Target, a PadR family transcriptional regulator from Eubacteriales: MFDQAQLRKGTLEGCILKIIDREPTYGYAIATTLRDSGFADLTEGTLYPLLLRLERKGLIAAEYRAGSGGPSRKYYRLTPDGVQYLNEFTEAWQNASDTVNRILHDKEG

Starting antibody Fv: VH: QITLKESGPTLVKPTQTLTLTCTVSGFSVSIAGVHWIRQPPGKALEWLGVIYHNGEKYYNAAFMSRLTITKDNSKNQVVLTMNNMDPVDTATYYCARYTRYGFTFGYWGQGTLVTVSS VL: DIQMTQSPSSLSASVGDRVTITCKASQDIKYYLAWYQQKPGKAPKLLIYDASTRATGVPDRFSGSGYGTDFTFTISSLQPEDIATYFCQQTISTPPTFGQGTKLEIK

A model of the two together, with the target as the first chain:
Amino acid sequence: MFDQAQLRKGTLEGCILKIIDREPTYGYAIATTLRDSGFADLTEGTLYPLLLRLERKGLIAAEYRAGSGGPSRKYYRLTPDGVQYLNEFTEAWQNASDTVNRILHDKEG
Amino acid sequence: QITLKESGPTLVKPTQTLTLTCTVSGFSVSIAGVHWIRQPPGKALEWLGVIYHNGEKYYNAAFMSRLTITKDNSKNQVVLTMNNMDPVDTATYYCARYTRYGFTFGYWGQGTLVTVSS
Amino acid sequence: DIQMTQSPSSLSASVGDRVTITCKASQDIKYYLAWYQQKPGKAPKLLIYDASTRATGVPDRFSGSGYGTDFTFTISSLQPEDIATYFCQQTISTPPTFGQGTKLEIK
Repeated sequence: MFDQAQLRKGTLEGCILKIIDREPTYGYAIATTLRDSGFADLTEGTLYPLLLRLERKGLIAAEYRAGSGGPSRKYYRLTPDGVQYLNEFTEAWQNASDTVNRILHDKEG
Repeated sequence: QITLKESGPTLVKPTQTLTLTCTVSGFSVSIAGVHWIRQPPGKALEWLGVIYHNGEKYYNAAFMSRLTITKDNSKNQVVLTMNNMDPVDTATYYCARYTRYGFTFGYWGQGTLVTVSS
Repeated sequence: DIQMTQSPSSLSASVGDRVTITCKASQDIKYYLAWYQQKPGKAPKLLIYDASTRATGVPDRFSGSGYGTDFTFTISSLQPEDIATYFCQQTISTPPTFGQGTKLEIK
């Protein structure tokens, strides 16, 4: 049985950074976007430790505030280091996915 | 290239309803929120409200009783509806999007001047 | 709502001059302040966020400083293309609120 968690290792953090890169956002909204994008079984118990790790690495920063209305939430944004990391991840993923897809989709018998 | 563009009537009579459409390209309204901001002639910008990618809506309390923001993901459009227009509502109306730089607006439409007069 | 008050309302200066514009918030906004440039007939352009950090591609002659309620925007050496209205925005609370702007002209 293939362990799908192995595919998430190394990629999920990049996806989280991309979602935050779009606009300031909070944990529940990030979880919803990830599930809607295809991480259907992602739980908040998996997400929040990753957000703490990204914050500790200095890739995202958090603040409590009322957004554009609604209750106060812990909002995240990318730091300059986070933007650089996301750009490097995006390029690395493009190269890796092109390589893997070429091998997997060889139509020669 | 991210762009936003406002369209709708430029002249509205008092008590009428204003409807403005923001058409976006370079991103989907299903991934980022769109804000409405207006600028009365010679005055400061005023934030009206937002609709986020997930459909959550928030309005400035000063306008909330007259204001509706909706979106159509398939058309990549956001619609502002403002009831009971008054001459004091004469302004340039912008749609805008946050940047990654916190709660700052880095992407703006060109704006459309809406005049409210008899 | 947090009120943002700018001074001066208009300013005339020569090319090469150092230009300073101030913005005051009606309550503590820490460093959550942005500066925009708006040329006639155009939408605003973000120059500075978090009081002092330049947005990508903004020339070094533009700078900001301040914390709490008092903020300063500086153009170190005015260029002809800097003719615009400049305004601040607090980014700490809803609704976001803006200064009334400072119109900058070249003598």

The site comprises a helix and loop around D21, R22, E23 and P24, strands bearing E63, R65, Y75 and R77, a loop at G67 and S68, and a helix carrying P80, V83 and N87. Binder residues are marked HC (heavy chain) or LC (light chain), and target residues have no prefix. Numbering is sequential along each chain and follows no antibody scheme. Nothing here is measured: all structures and effects on binding are computed.

## Step 1: HC R100N

The HC R100N variant is predicted to bind worse than the starting design. In CDR-H3, the arginine forms a salt bridge with D21 and lies against V83. Asparagine lacks both its charge and its reach, a likely cause of the loss, although the variant cannot be placed reliably.

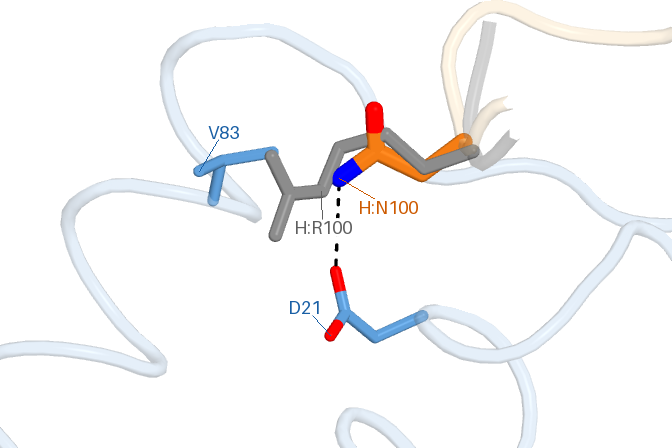
HC R100N near D21 and V83, with the old side chain gray, the new one orange and target residues blue. Only one of the repeated predictions is pictured each time, with dashes for its possible hydrogen bonds; the text counts only contacts that most of the models share.

## Step 2: HC A32L

For HC A32L, predicted affinity is far lower than for the running best. This CDR-H1 alanine only grazes E23, and the leucine variant has no dependable pose. The larger side chain may disturb the loop, where the neighboring HC G33 backbone hydrogen-bonds to E23.

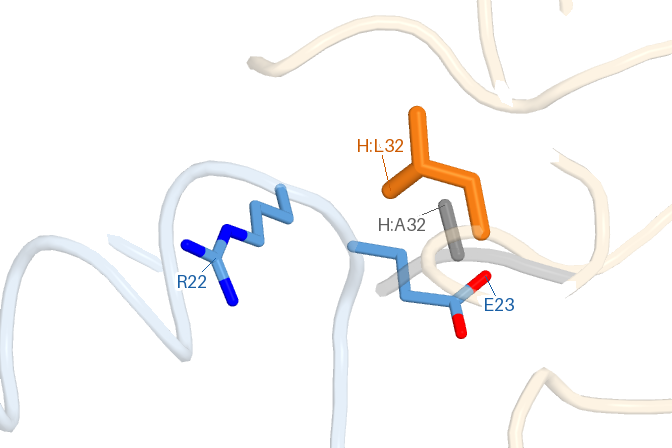
HC A32L with R22 and E23.

## Step 3: LC Y31K

In a word, the predicted effect of LC Y31K is neutral. The CDR-L1 tyrosine makes marginal contact with R77, and lysine brings a like charge near that arginine. Little contact is given up, and any repulsion seems to be tolerated. The swap is not kept.

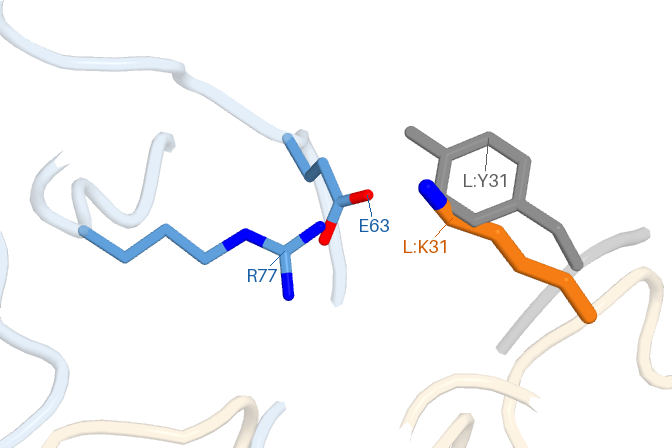
LC Y31K with E63 and R77.

## Step 4: LC D50G

Compared with the running best, the binder carrying LC D50G shows a loss of predicted affinity. The CDR-L2 aspartate forms a salt bridge with R77, which glycine cannot supply. The variant's placement is uncertain, but the missing charge pair is a plausible cause.

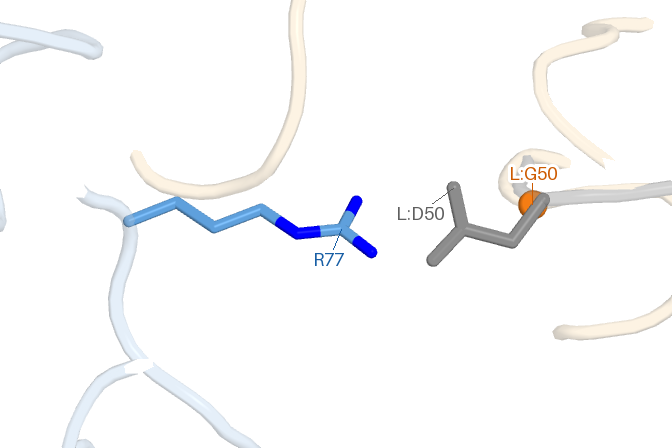
LC D50G laid onto the earlier design's pose, with R77.

## Step 5: HC T99S

In the prediction, HC T99S appears to strengthen binding, and it enters the running best. The CDR-H3 threonine brushes E23 and P24, while serine brushes these and R22. Such faint contacts do not explain the gain, though shedding a methyl group may let the loop settle more easily.

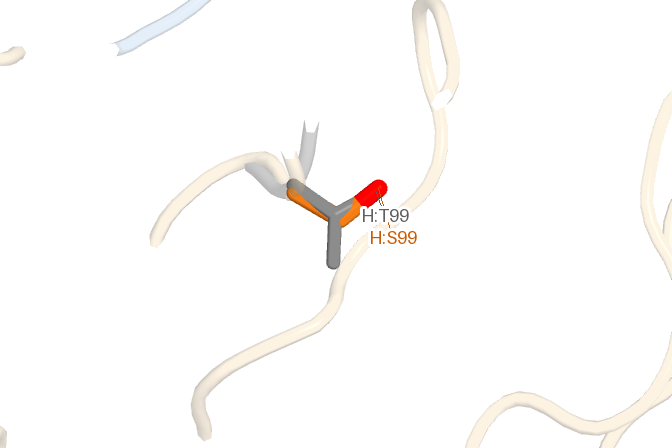
HC T99S, with no target residue close enough to be drawn.

## Step 6: HC Y58F

With HC Y58F, modelled binding drops. The CDR-H2 tyrosine rests on G69 and G70, whereas phenylalanine, lacking the hydroxyl, rests on G67 and S68. Elsewhere, HC Y52 gains contact with Y26, and HC H53 meets A29 and hydrogen-bonds to its backbone. These added contacts leave the drop unexplained.

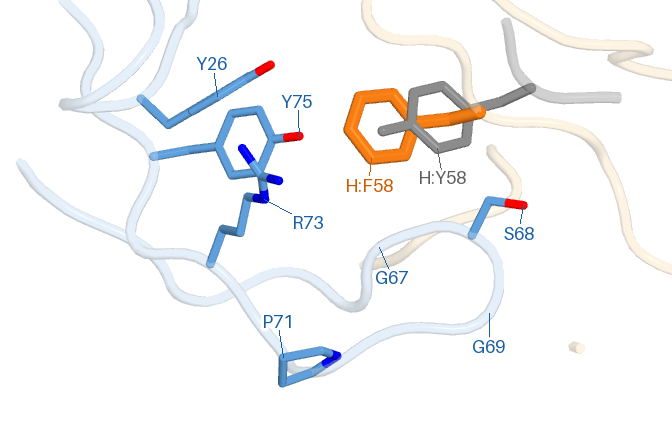
HC Y58F with nearby target residues, including Y26, G67, S68 and G69.

## Step 7: HC H53Y

The HC H53Y variant is expected to bind about as well as the running best. In CDR-H2, the histidine's hydrogen bond to T33 gives way to tyrosine packing against A29. The two interactions may be of similar worth, and histidine stays.

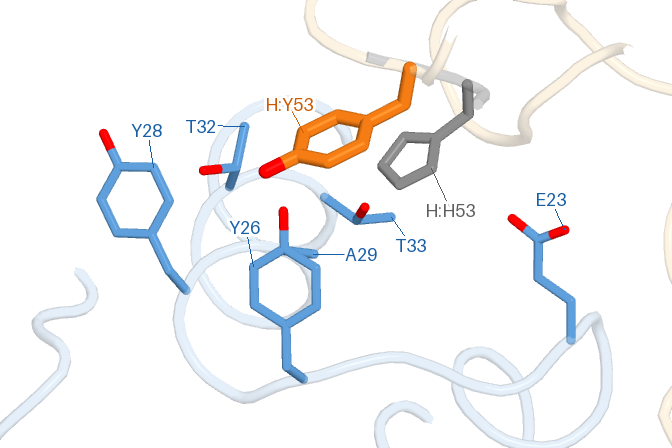
HC H53Y with nearby target residues, including E23, A29 and T33.

## Step 8: HC Y58T

For HC Y58T, computed affinity is similar to that of the running best. The short threonine gives up the ring's contact with G69 and G70 and finds no lasting replacement, while LC Y32 loses its hydrogen bond to E63. The ring thus seems dispensable, but the swap is not carried forward.

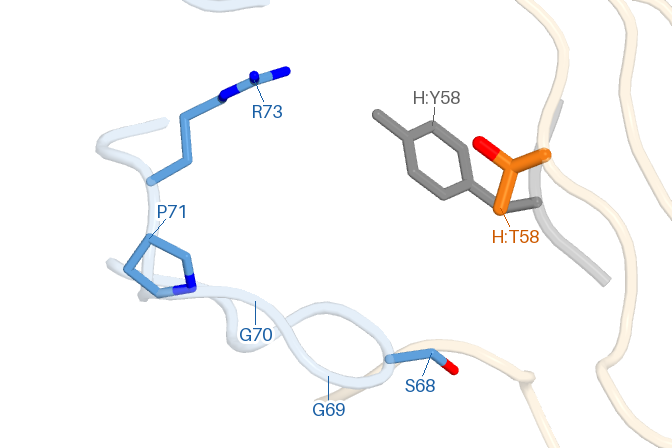
HC Y58T with S68, G69, G70, P71 and R73.

## Step 9: HC F103R

The predicted verdict on HC F103R is far worse. The CDR-H3 phenylalanine nestles among P24, R65 and Y75, bridging the loop and strands of the site. No reliable pose emerges with arginine, which probably forfeits that aromatic packing and adds a positive charge near R65.

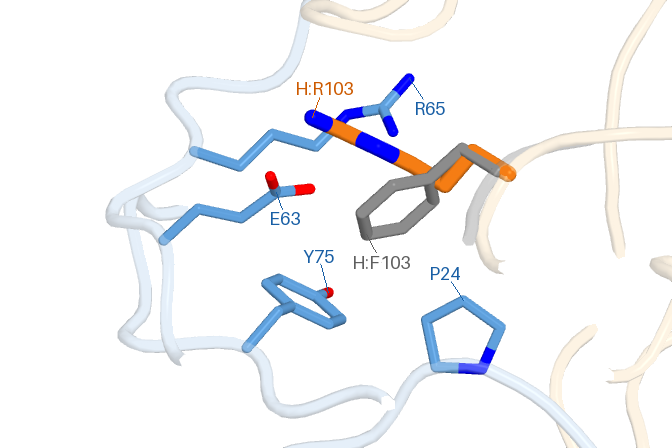
HC F103R laid onto the earlier design's pose, with P24, E63, R65 and Y75.

## Step 10: HC Y58H

Relative to the running best, the binder carrying HC Y58H shows essentially no change in predicted affinity. Like threonine, histidine leaves G69 and G70 and makes no persistent target contact. The hydrogen bond from LC Y32 to E63 and the packing of HC R100 against D21 also disappear, apparently at little cost. Tyrosine is retained.

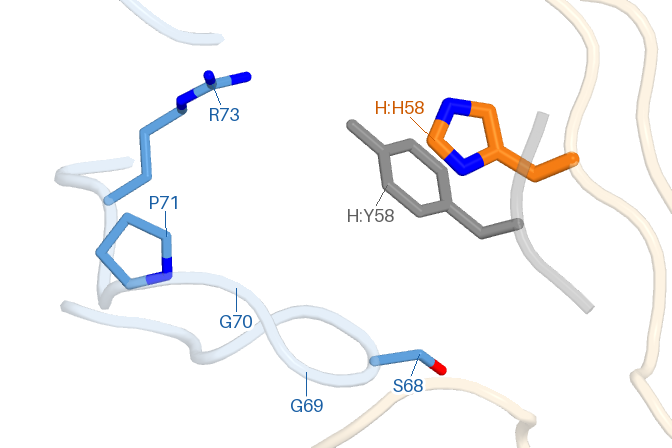
HC Y58H with S68, G69, G70, P71 and R73.

## Step 11: HC H53Y and HC T104A

As modelled, HC H53Y with HC T104A appears to compromise binding severely. Beforehand, the histidine hydrogen-bonds to T33 and the CDR-H3 threonine has no stable target contact; afterward, the binder's position is uncertain. Since HC H53Y alone is neutral, suspicion falls on HC T104A or the combination, perhaps through a change in CDR-H3 shape.

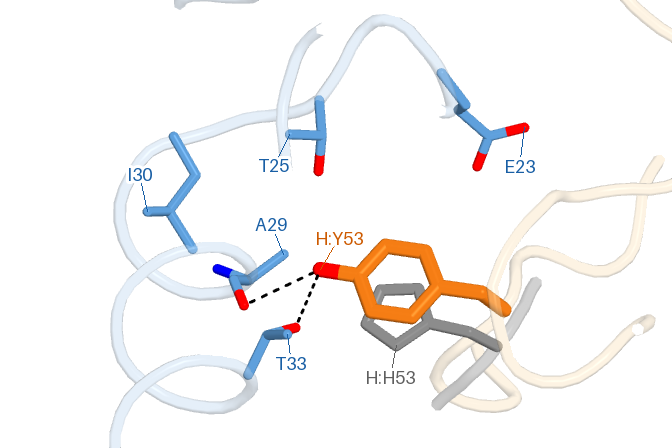
HC H53Y with E23, T25, A29, I30 and T33.

## Step 12: HC Y58R

With HC Y58R, predicted binding falls. Arginine only skims G67, S68, G70 and Y75, where tyrosine sits against G69 and G70. Lost packing is an incomplete explanation, because threonine and histidine lose it without penalty. Both unfavorable replacements, phenylalanine and arginine, touch G67 and S68, which may be a poor position for this side chain.

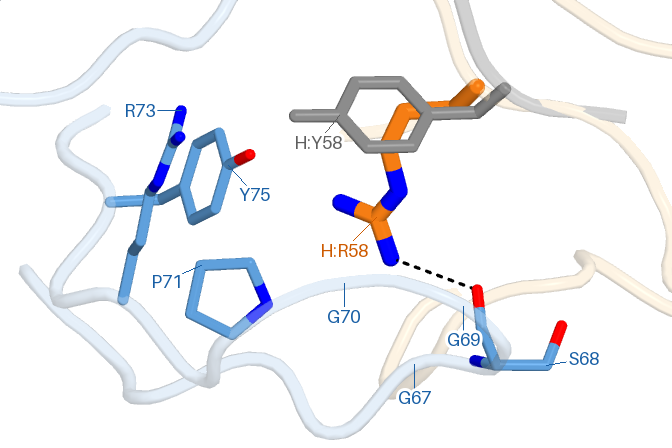
HC Y58R with nearby target residues, including G67, S68, G70 and Y75.

## Step 13: HC Y59N and HC R97E

The variant with HC Y59N and HC R97E is predicted to bind far worse. The CDR-H2 tyrosine has no consistent target contact, while the CDR-H3 arginine hydrogen-bonds to the R22 backbone. Glutamate cannot donate that bond and may be repelled by D21 and E23. However, the variant has no trustworthy pose, and neither swap is tested alone.

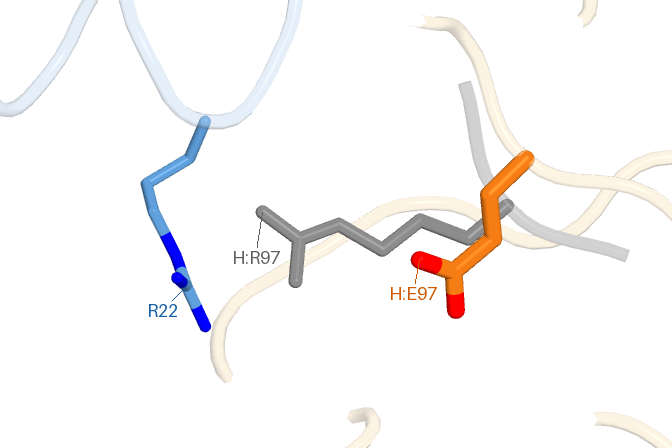
HC R97E with R22.

## Step 14: HC I31D and HC Y101T

For HC I31D with HC Y101T, predicted affinity is higher, and both join the running best. In CDR-H1, aspartate turns the isoleucine's packing against R22 into a salt bridge. In CDR-H3, threonine settles against T79 and P80, whereas tyrosine has no regular partner.

The pose also shifts. HC Y52 now lies against E23, and HC H53 contacts R22 and hydrogen-bonds to E23. Meanwhile, HC Y58 leaves G69 and G70, and HC R97 loses its bond to the R22 backbone. The gain cannot be assigned to either swap alone.

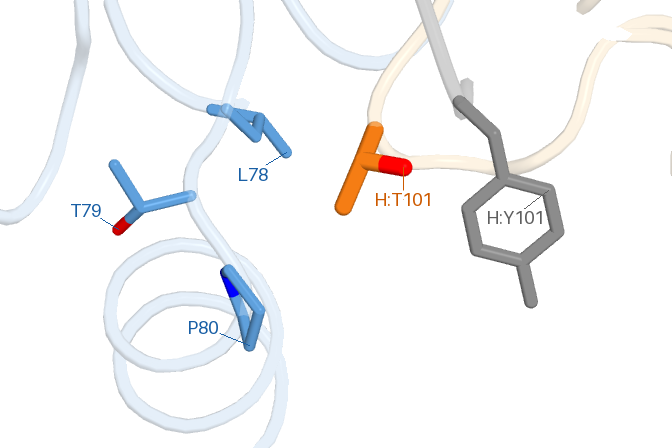
HC Y101T with L78, T79 and P80.

## Step 15: LC Y32L

In a word, the prediction for LC Y32L is better, and the swap is kept. Leucine preserves the CDR-L1 tyrosine's packing against E63 and R65. The new contacts arise nearby: LC Y31 meets E63 and hydrogen-bonds to it, and LC S93 reaches A66. The smaller side chain may let these neighbors approach the target strand.

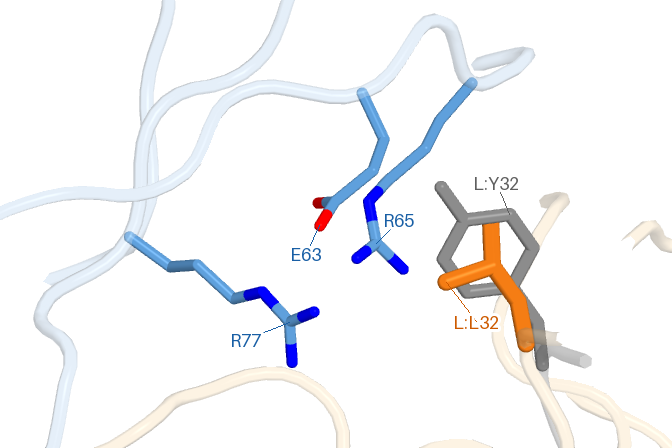
LC Y32L with E63, R65 and R77.

## Step 16: HC G33D

Against the running best, the binder carrying HC G33D shows a large loss of predicted affinity. The CDR-H1 glycine hydrogen-bonds to E23 through its backbone, and the aspartate variant cannot be positioned with confidence. A side chain here may crowd the loop, and an acidic one probably also repels E23.

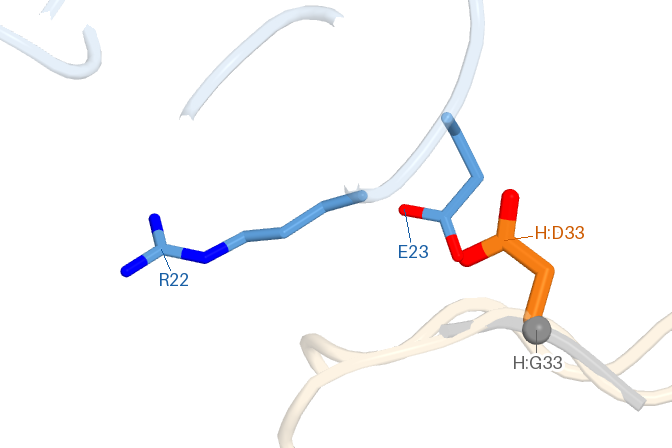
HC G33D laid onto the earlier design's pose, with R22 and E23.

## The resulting design

The overall best carries HC I31D, HC T99S, HC Y101T and LC Y32L: VH: QITLKESGPTLVKPTQTLTLTCTVSGFSVSDAGVHWIRQPPGKALEWLGVIYHNGEKYYNAAFMSRLTITKDNSKNQVVLTMNNMDPVDTATYYCARYSRTGFTFGYWGQGTLVTVSS VL: DIQMTQSPSSLSASVGDRVTITCKASQDIKYLLAWYQQKPGKAPKLLIYDASTRATGVPDRFSGSGYGTDFTFTISSLQPEDIATYFCQQTISTPPTFGQGTKLEIK

It is predicted to bind far better than the starting design, with a confidently modelled interface.

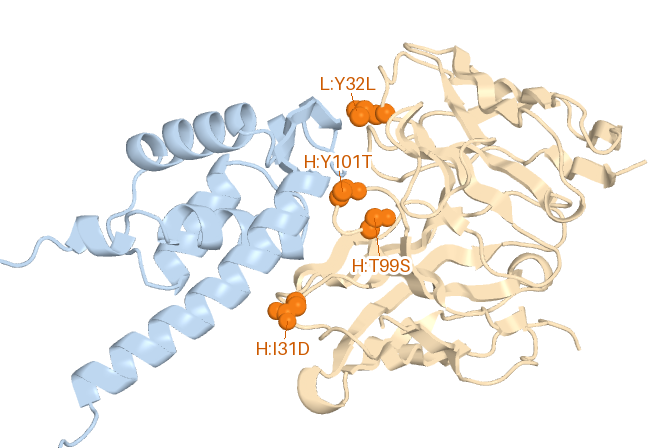
The whole final complex, with the target pale blue, the binder pale orange and side chains that differ from the start as orange spheres.

The predictions favor an aromatic core flanked by complementary charges. HC F103 lies among P24, R65, Y75 and R77, with HC Y98 also against P24. A long, basic side chain at HC 100 pairs with D21 and reaches V83 and N87, while an acid at LC 50 pairs with R77. The backbone of HC G33 and the rings of HC Y52 and HC H53 engage E23, and CDR-L3 makes backbone hydrogen bonds to R65 and A66.

Around this core, the predictions favor several smaller side chains: serine at HC 99, leucine at LC 32 and, as a pair, aspartate at HC 31 with threonine at HC 101. The threonine keeps its contact with T79 and P80, although the aspartate's salt bridge is not among the final contacts. HC 58 offers no gain in the earlier pose, tolerating threonine and histidine but not phenylalanine or arginine. The predictions argue against removing the salt bridges to D21 or R77, putting arginine at HC 103, or introducing bulk at HC 32 or an acid at HC 33. HC R97 and HC T104 also seem best left alone, though that evidence comes only from paired swaps.